# Substitutions in a nanobody against a MerR family regulator

The starting design is a nanobody (VHH) modelled against a MerR family transcriptional regulator from Exiguobacterium.

Target sequence: MYTISEISRLTQTTAHTIRYYEKEGLLFPSRTANGVRRYDETQLTWLRFVLRLRATHMPIEQIRQYVDLFLSSSDEHDTTNDRLRLLEAHQQTVRAQLQELQQTEQMITDKIAAYRRLHPSVSTDPVRFP

Starting design: EVQLVESGGGLVQAGGSLRLSCVASGINVKYRPMAWYRQPPGNERDWVATIMEESTSYADSVKGRFTVSRDNAKNTLYLQMNSLEPEDTATYYCWDYKKKIWGQGTLVTVSS

Computed backbone of the complex, before any changes:
Amino acid sequence: MYTISEISRLTQTTAHTIRYYEKEGLLFPSRTANGVRRYDETQLTWLRFVLRLRATHMPIEQIRQYVDLFLSSSDEHDTTNDRLRLLEAHQQTVRAQLQELQQTEQMITDKIAAYRRLHPSVSTDPVRFP
Amino acid sequence: EVQLVESGGGLVQAGGSLRLSCVASGINVKYRPMAWYRQPPGNERDWVATIMEESTSYADSVKGRFTVSRDNAKNTLYLQMNSLEPEDTATYYCWDYKKKIWGQGTLVTVSS
Repeated sequence: MYTISEISRLTQTTAHTIRYYEKEGLLFPSRTANGVRRYDETQLTWLRFVLRLRATHMPIEQIRQYVDLFLSSSDEHDTTNDRLRLLEAHQQTVRAQLQELQQTEQMITDKIAAYRRLHPSVSTDPVRFP
Repeated sequence: EVQLVESGGGLVQAGGSLRLSCVASGINVKYRPMAWYRQPPGNERDWVATIMEESTSYADSVKGRFTVSRDNAKNTLYLQMNSLEPEDTATYYCWDYKKKIWGQGTLVTVSS
């Protein structure tokens, strides 16, 4: 079991943000008899998934919709297709982000090459590493 | 109304096995974050195992001996307990993380 301070350190995420995600219904910590939050390995794995979705700009409301579908799923009302559609839509967004990053990397490469042509090296002081 | 009913406890000799059941009503156990806890006599409740969707985790003291699972058709959470030790003597509780409710518990007594 992890404390909120330990899970905050492990995920590089503030305790405030972790509490906010609990308030939004995205996390399910345990409580000690004194009311102190505790997280097991499944909670840590789940938090890492939520953080990845947030880092790729999935809105909190869409993550909440995914969680609500996940929690309401049953043999009689299987939400697998609805959950799949939400994830597939976000996957398309992530693919677009990858394309934008590739274009940015190329633009930076071209800019660097242009500066190297304008500033011909007269120095022979190379960077040394062990 | 959400209810959790544990059963399957009893007296068992050290090295023995038991399977505990937690029958749920008012919720569906499929994919749901749920756990087993235990309360040794005179002590606080201790976490035993968690199941969430397809992932499971266990307290170090029970790893390799206990297995949490569920039967969605019966809306039931199981705890398979193998290689039981006297230190496993406790009342075992089923927990639902979303509704934050306990069952009434089932007593397990492991004799040496």

Numbering is sequential along each chain and follows no antibody scheme. All structures here are predicted, and all outcomes are computed from their interfaces rather than measured.

The binder's CDR1 lies along the target's Ser73 to Asp75 loop and reaches Phe28 and Leu71. CDR2 covers target Asp40, Phe28 and the helical residues Thr42, Trp46 and Phe70. CDR3 meets target Phe28 to Ser30, Asp40 and Leu71, and forms a salt bridge with Glu22. In the binder's framework, Tyr37 hydrogen-bonds to target Ser30, and Trp47 rests on target Met1 and Asp40. Each variant is made from the incumbent, the best design so far.

1. The binder's tyrosine 31 and arginine 32 both change to lysine. Tyr31 rests on target Ser73, while Arg32 only grazes target Leu71. Predicted target binding is diminished in this mutant, and the starting design stays. The variant cannot be placed reliably on the target. Losing the aromatic ring may cost packing, but the two substitutions are not separated.

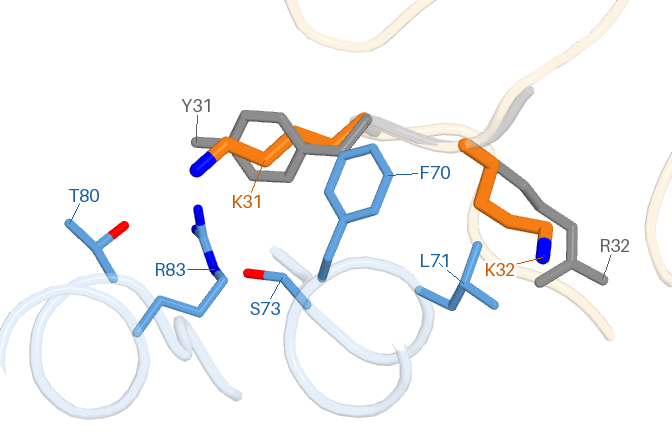
Tyrosine 31 and arginine 32 to lysine, overlaid on the earlier pose, with old side chains gray, new ones orange, and target Phe70, Leu71 and Ser73 blue. Only one of the repeated predictions is pictured each time, with dashes for its possible hydrogen bonds; the text counts only contacts that most of the models share.

2. Lysine 30 goes to arginine, methionine 52 to leucine and tyrosine 97 to lysine. Lys30 touches target Ser74 and pairs with Asp75; Met52 lies against target Phe28, Thr42, Trp46 and Phe70; Tyr97 covers target Phe28 to Ser30 and hydrogen-bonds to Ser30 and Asp40. The computed verdict is stabilizing for binding, and all three carry forward. Lys97 forms a salt bridge with target Asp40, lies along Phe28, and hydrogen-bonds to Ser30 and the Phe28 backbone. Leu52 keeps only target Trp46, Arg30 has no consistent partner, and binder Lys98 gains contact with target Phe28. The new charge pair plausibly outweighs the lost packing, though no substitution can be credited alone.

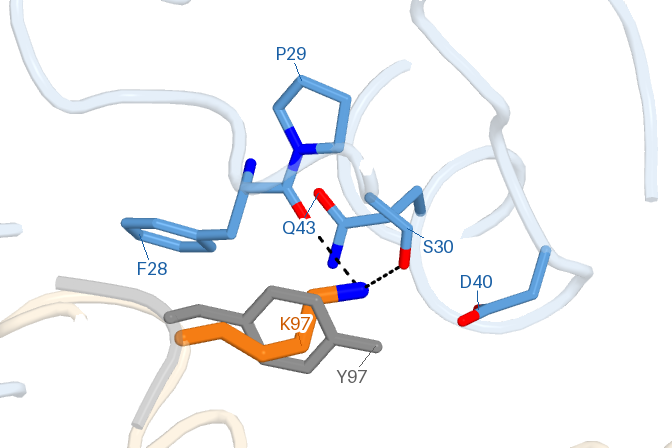
Tyrosine 97 to lysine, with target Phe28, Pro29, Ser30 and Asp40.

3. Asparagine 28, which now just brushes target Ser73, Ser74 and Asp75, changes to aspartate. This variant is predicted to be a stronger binder than the incumbent and replaces it. Asp28 settles against target Ser74, binder Arg30 gains a salt bridge with target Asp75, and binder Leu52 reaches target Phe28. Asp28 also sits near the like charge of target Asp75, normally a penalty, so the benefit may come from the surrounding adjustments.

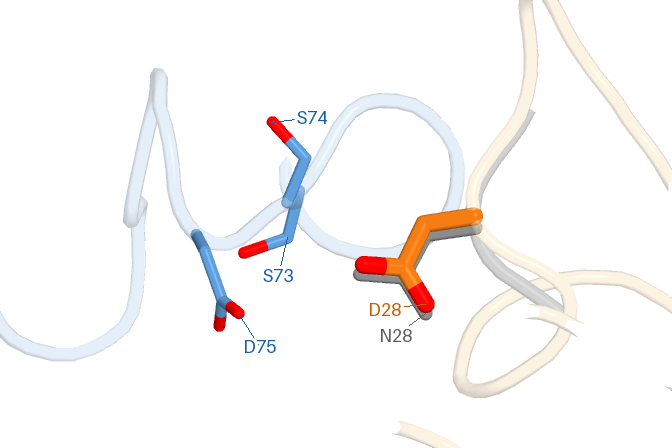
Asparagine 28 to aspartate, with target Ser73, Ser74 and Asp75.

4. Tyrosine 31 goes to phenylalanine, leucine 52 to histidine and lysine 98 to isoleucine. Tyr31 now spans target Phe70, Leu71, Ser73 and Ser74; Leu52 touches target Phe28 and Trp46; Lys98 lies on target Phe28 and Leu71. On a quick computed pass, the set seems to hurt binding badly, and it is dropped. No dependable binding arrangement emerges. Polar histidine may suit the aromatic patch less well than leucine, but any of the three could be responsible.

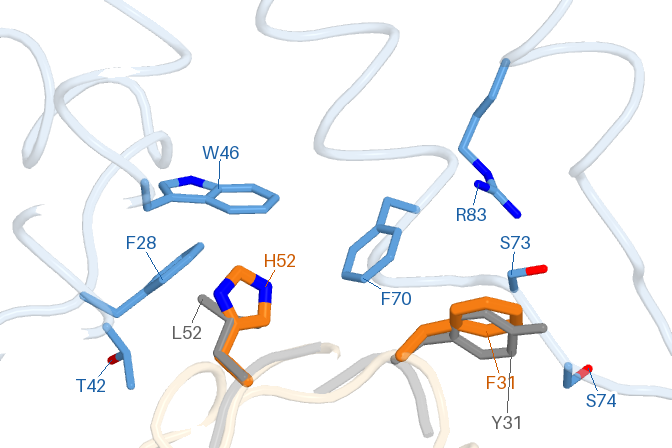
Leucine 52 to histidine and tyrosine 31 to phenylalanine, overlaid on the earlier pose, with target Phe28, Trp46, Phe70 and Ser73.

5. Arginine 30 goes to glutamine, tyrosine 31 to tryptophan and leucine 52 to isoleucine. Arg30 pairs with target Asp75, Tyr31 covers the surface around target Leu71 and Ser73, and Leu52 meets target Phe28 and Trp46. The binder carrying these substitutions is predicted to underperform the incumbent by a wide margin. Its position on the target is uncertain. Glutamine gives up the charge pair, and the larger ring or altered branching may fit poorly.

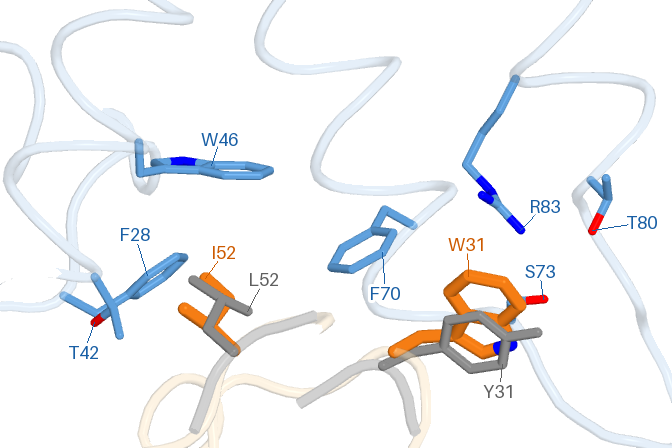
Tyrosine 31 to tryptophan and leucine 52 to isoleucine, with target Phe28, Trp46, Phe70 and Ser73.

6. Arginine 32, leucine 52 and threonine 56 all change to lysine. Arg32 hydrogen-bonds to the backbone of target Leu71, Leu52 contacts target Phe28 and Trp46, and Thr56 skims target Thr42. As far as predicted binding goes, the combination is strongly detrimental, and the incumbent stands. The model finds no convincing placement. A charge against the aromatic patch is one likely cost, though it is not tested alone.

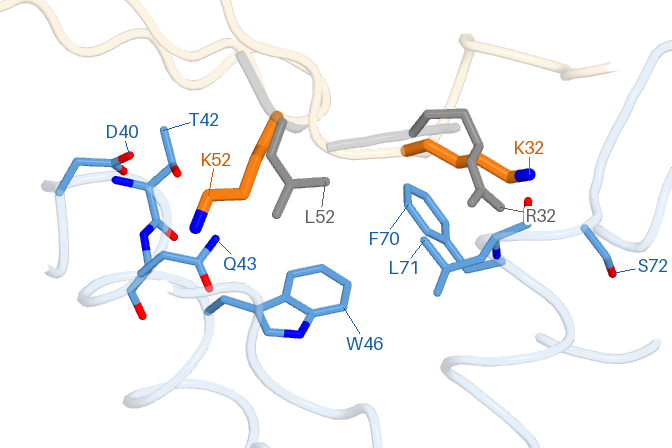
Leucine 52 and arginine 32 to lysine, overlaid on the earlier pose, with target Thr42, Trp46, Phe70 and Leu71.

7. Serine 57 changes to asparagine. The serine sits against target Asp40 and Glu41 and hydrogen-bonds to the Glu41 backbone. Modelled target binding is greatly diminished in this mutant, so serine stays. The new contacts cannot be assigned with confidence, but this loss traces to a single substitution. A small hydroxyl probably reaches the backbone where a longer amide has too little room.

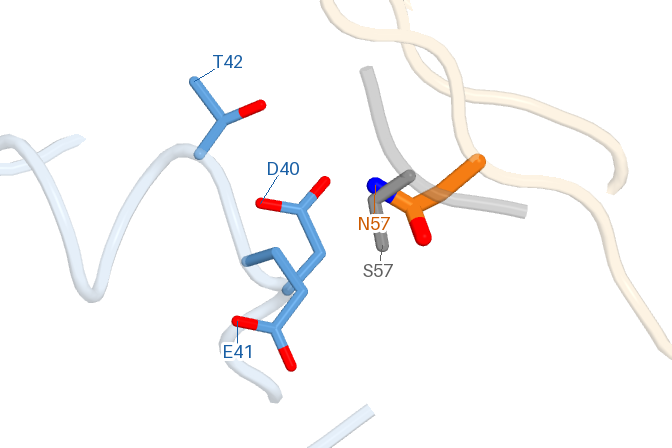
Serine 57 to asparagine, with target Asp40, Glu41 and Thr42.

8. Proline 33 goes to glutamate and lysine 98 to serine. Both old residues lean on target Phe28, and Lys98 also reaches target Leu71. The computed verdict is strongly destabilizing for binding, and neither is kept. The complex is left poorly defined. Both substitutions may strip nonpolar cover from target Phe28, and removing proline could also loosen CDR1.

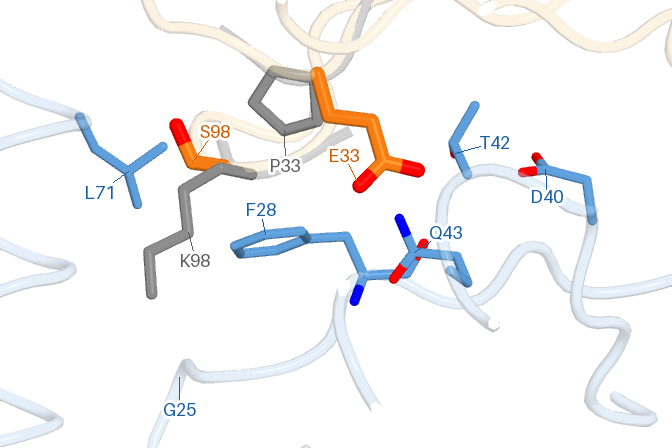
Lysine 98 to serine and proline 33 to glutamate, overlaid on the earlier pose, with target Phe28, Asp40 and Leu71.

9. Aspartate 28 goes to proline, leucine 52 to tyrosine and lysine 97 to arginine. Asp28 touches target Ser74, Leu52 meets target Phe28 and Trp46, and Lys97 links target Phe28 and Asp40. This variant is predicted to be a far weaker binder than the incumbent and is set aside. No trustworthy arrangement is found. Arginine preserves the positive charge, so added bulk at 52 or 97, or proline's backbone constraint, may be the trouble.

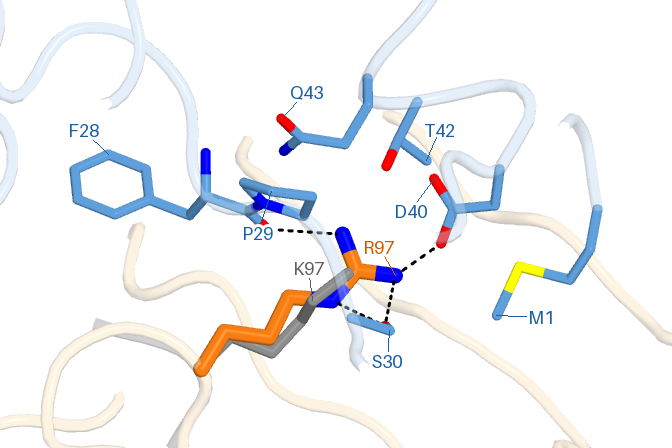
Lysine 97 to arginine, with target Phe28, Ser30 and Asp40.

10. Tyrosine 31 goes to phenylalanine, serine 55 to threonine and serine 57 to asparagine. Tyr31 covers target Phe70, Leu71, Ser73 and Ser74, Ser55 touches target Thr42, and Ser57 bonds to the target's Glu41 backbone. A quick pass suggests severe harm to predicted binding, and the incumbent holds. The docking is unresolved. Asn57 causes a large loss alone in variant 7, so this says little about the other two substitutions.

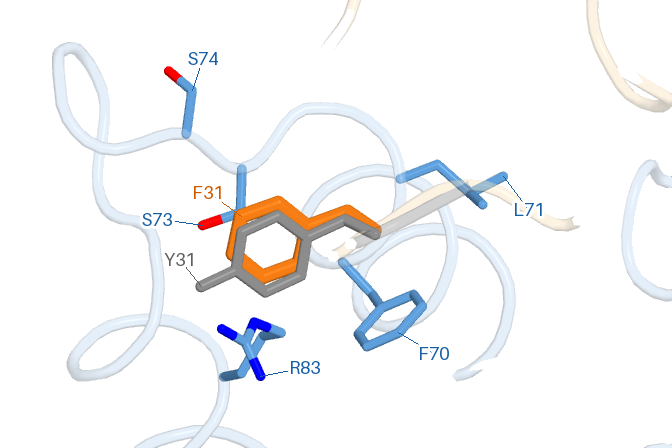
Tyrosine 31 to phenylalanine, overlaid on the earlier pose, with target Phe70, Leu71, Ser73 and Ser74.

11. Arginine 32 goes to tryptophan, and threonine 50 and lysine 97 both go to isoleucine. Arg32 bonds to the target's Leu71 backbone, while Thr50 and Lys97 hold target Asp40 by a hydrogen bond and a salt bridge, respectively. The binder carrying this set is expected to fall far short of the incumbent, which remains. The nanobody shifts: Ile50 meets target Glu41 and Thr45, Ile97 lies among target Phe28, Thr42, Gln43 and Trp46, and Trp32 hardly reaches target Leu71. Binder Tyr37 loses its bond to target Ser30. The new nonpolar contacts apparently cannot replace the polar anchors.

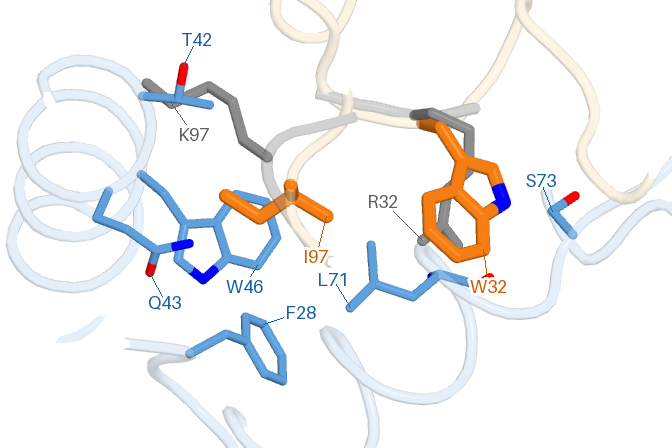
Lysine 97 to isoleucine and arginine 32 to tryptophan, with the old binder overlaid on the new pose beside target Phe28, Gln43, Trp46 and Leu71.

12. Serine 55, which rests on target Thr42, changes to asparagine. For predicted binding the substitution is roughly neutral, and the incumbent keeps serine. Asn55 makes the same contact, suggesting more room here than at binder position 57.

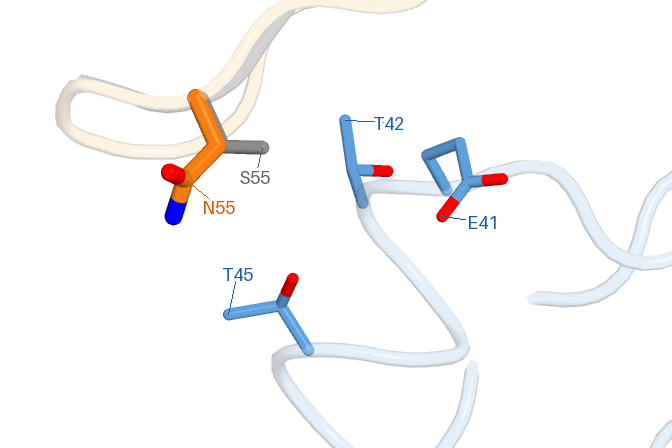
Serine 55 to asparagine, with target Glu41, Thr42 and Thr45.

13. Methionine 34 goes to leucine and glutamate 53 to aspartate. Met34 has no lasting target contact, and Glu53 lies against target Phe70. Predicted target binding is enhanced, and this mutant becomes the incumbent. Asp53 still touches target Phe70 and Leu34 still has no steady partner, so the contacts do not explain the gain or show which substitution supplies it.

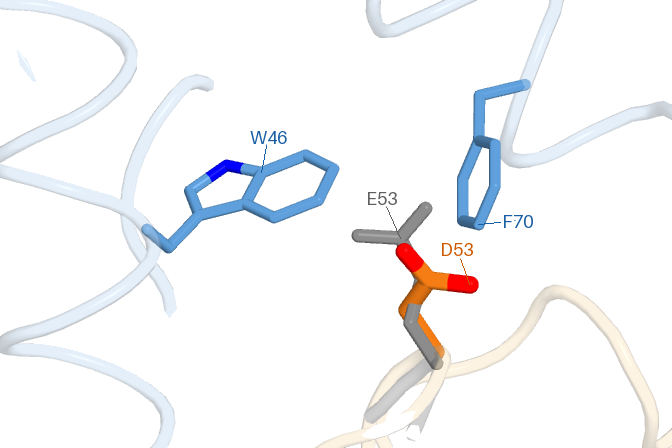
Glutamate 53 to aspartate, with target Trp46 and Phe70.

14. Serine 57, still against target Asp40 and bonded to the Glu41 backbone, changes to lysine. The computed verdict is sharply destabilizing for binding, and serine is retained. The variant has no well-defined placement. A positive charge might seem suited to two acidic neighbours, but with asparagine also failing, small size and the backbone hydrogen bond probably matter more.

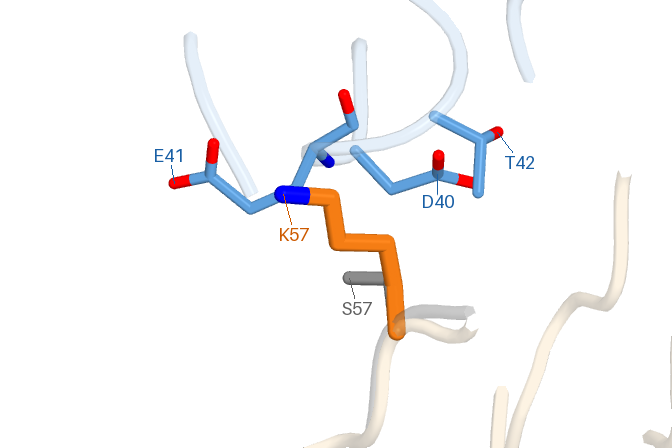
Serine 57 to lysine, overlaid on the earlier pose, with target Asp40, Glu41 and Thr42.

15. Arginine 30 goes to glutamate and aspartate 53 to tyrosine. Arg30 pairs with target Asp75, and Asp53 touches target Phe70. This variant is modelled as a much weaker binder than the incumbent and is not kept. Its contacts cannot be read reliably. Glu30 may repel target Asp75, especially with binder Asp28 nearby, and tyrosine may crowd target Phe70; the two effects are not separated.

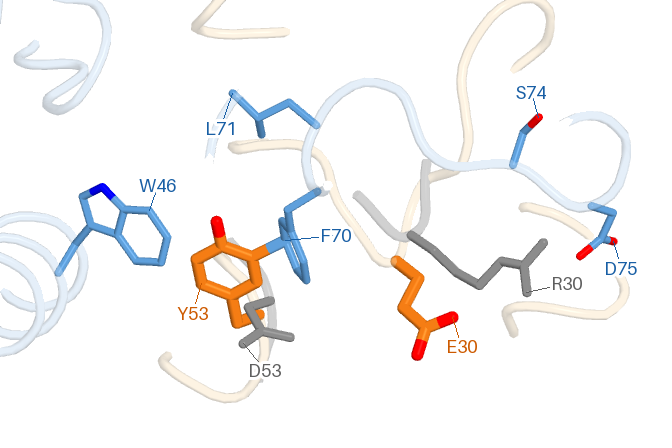
Aspartate 53 to tyrosine and arginine 30 to glutamate, with target Trp46, Phe70, Ser74 and Asp75.

The best design overall is variant 13, which differs from the start by Asp28, Arg30, Leu34, Leu52, Asp53 and Lys97. Its predicted binding is far better than the starting design's, and its interface is modelled with moderate confidence.

Final design: EVQLVESGGGLVQAGGSLRLSCVASGIDVRYRPLAWYRQPPGNERDWVATILDESTSYADSVKGRFTVSRDNAKNTLYLQMNSLEPEDTATYYCWDKKKKIWGQGTLVTVSS

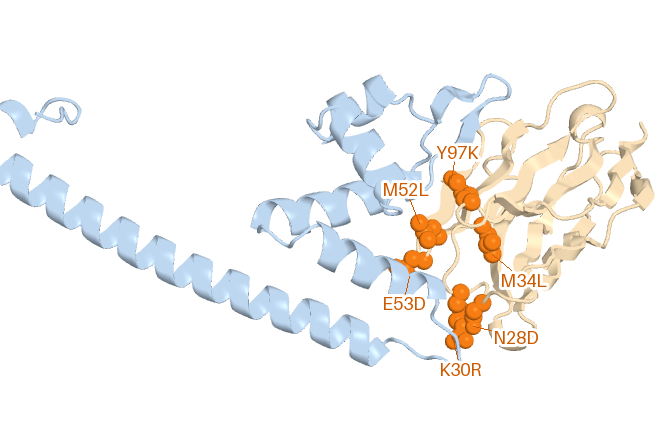
The whole final complex, with the target pale blue, the binder pale orange and side chains that differ from the start as orange spheres.

The predictions favor a binder that surrounds target Asp40 and Ser30 with polar partners: lysine at 97 for the salt bridge, and hydroxyls from Thr50 and Tyr37. Next to these, binder position 57 favors a small serine that reaches the target's Glu41 backbone. The target's nonpolar surface of Phe28, Trp46, Phe70 and Leu71 is best covered by binder Tyr31, Pro33, Leu52 and the long chain of Lys98, with Arg32 bonding to the target backbone. At the target's Ser74 and Asp75, the favored binder pair is Asp28 and Arg30.

The clearest thing to avoid is a longer side chain at binder position 57. Evidence from combined substitutions is less direct, but the predictions also disfavor polar or bulky residues at 52, a negative charge at 30 or 33, and trading the partners of target Asp40 for hydrophobic side chains.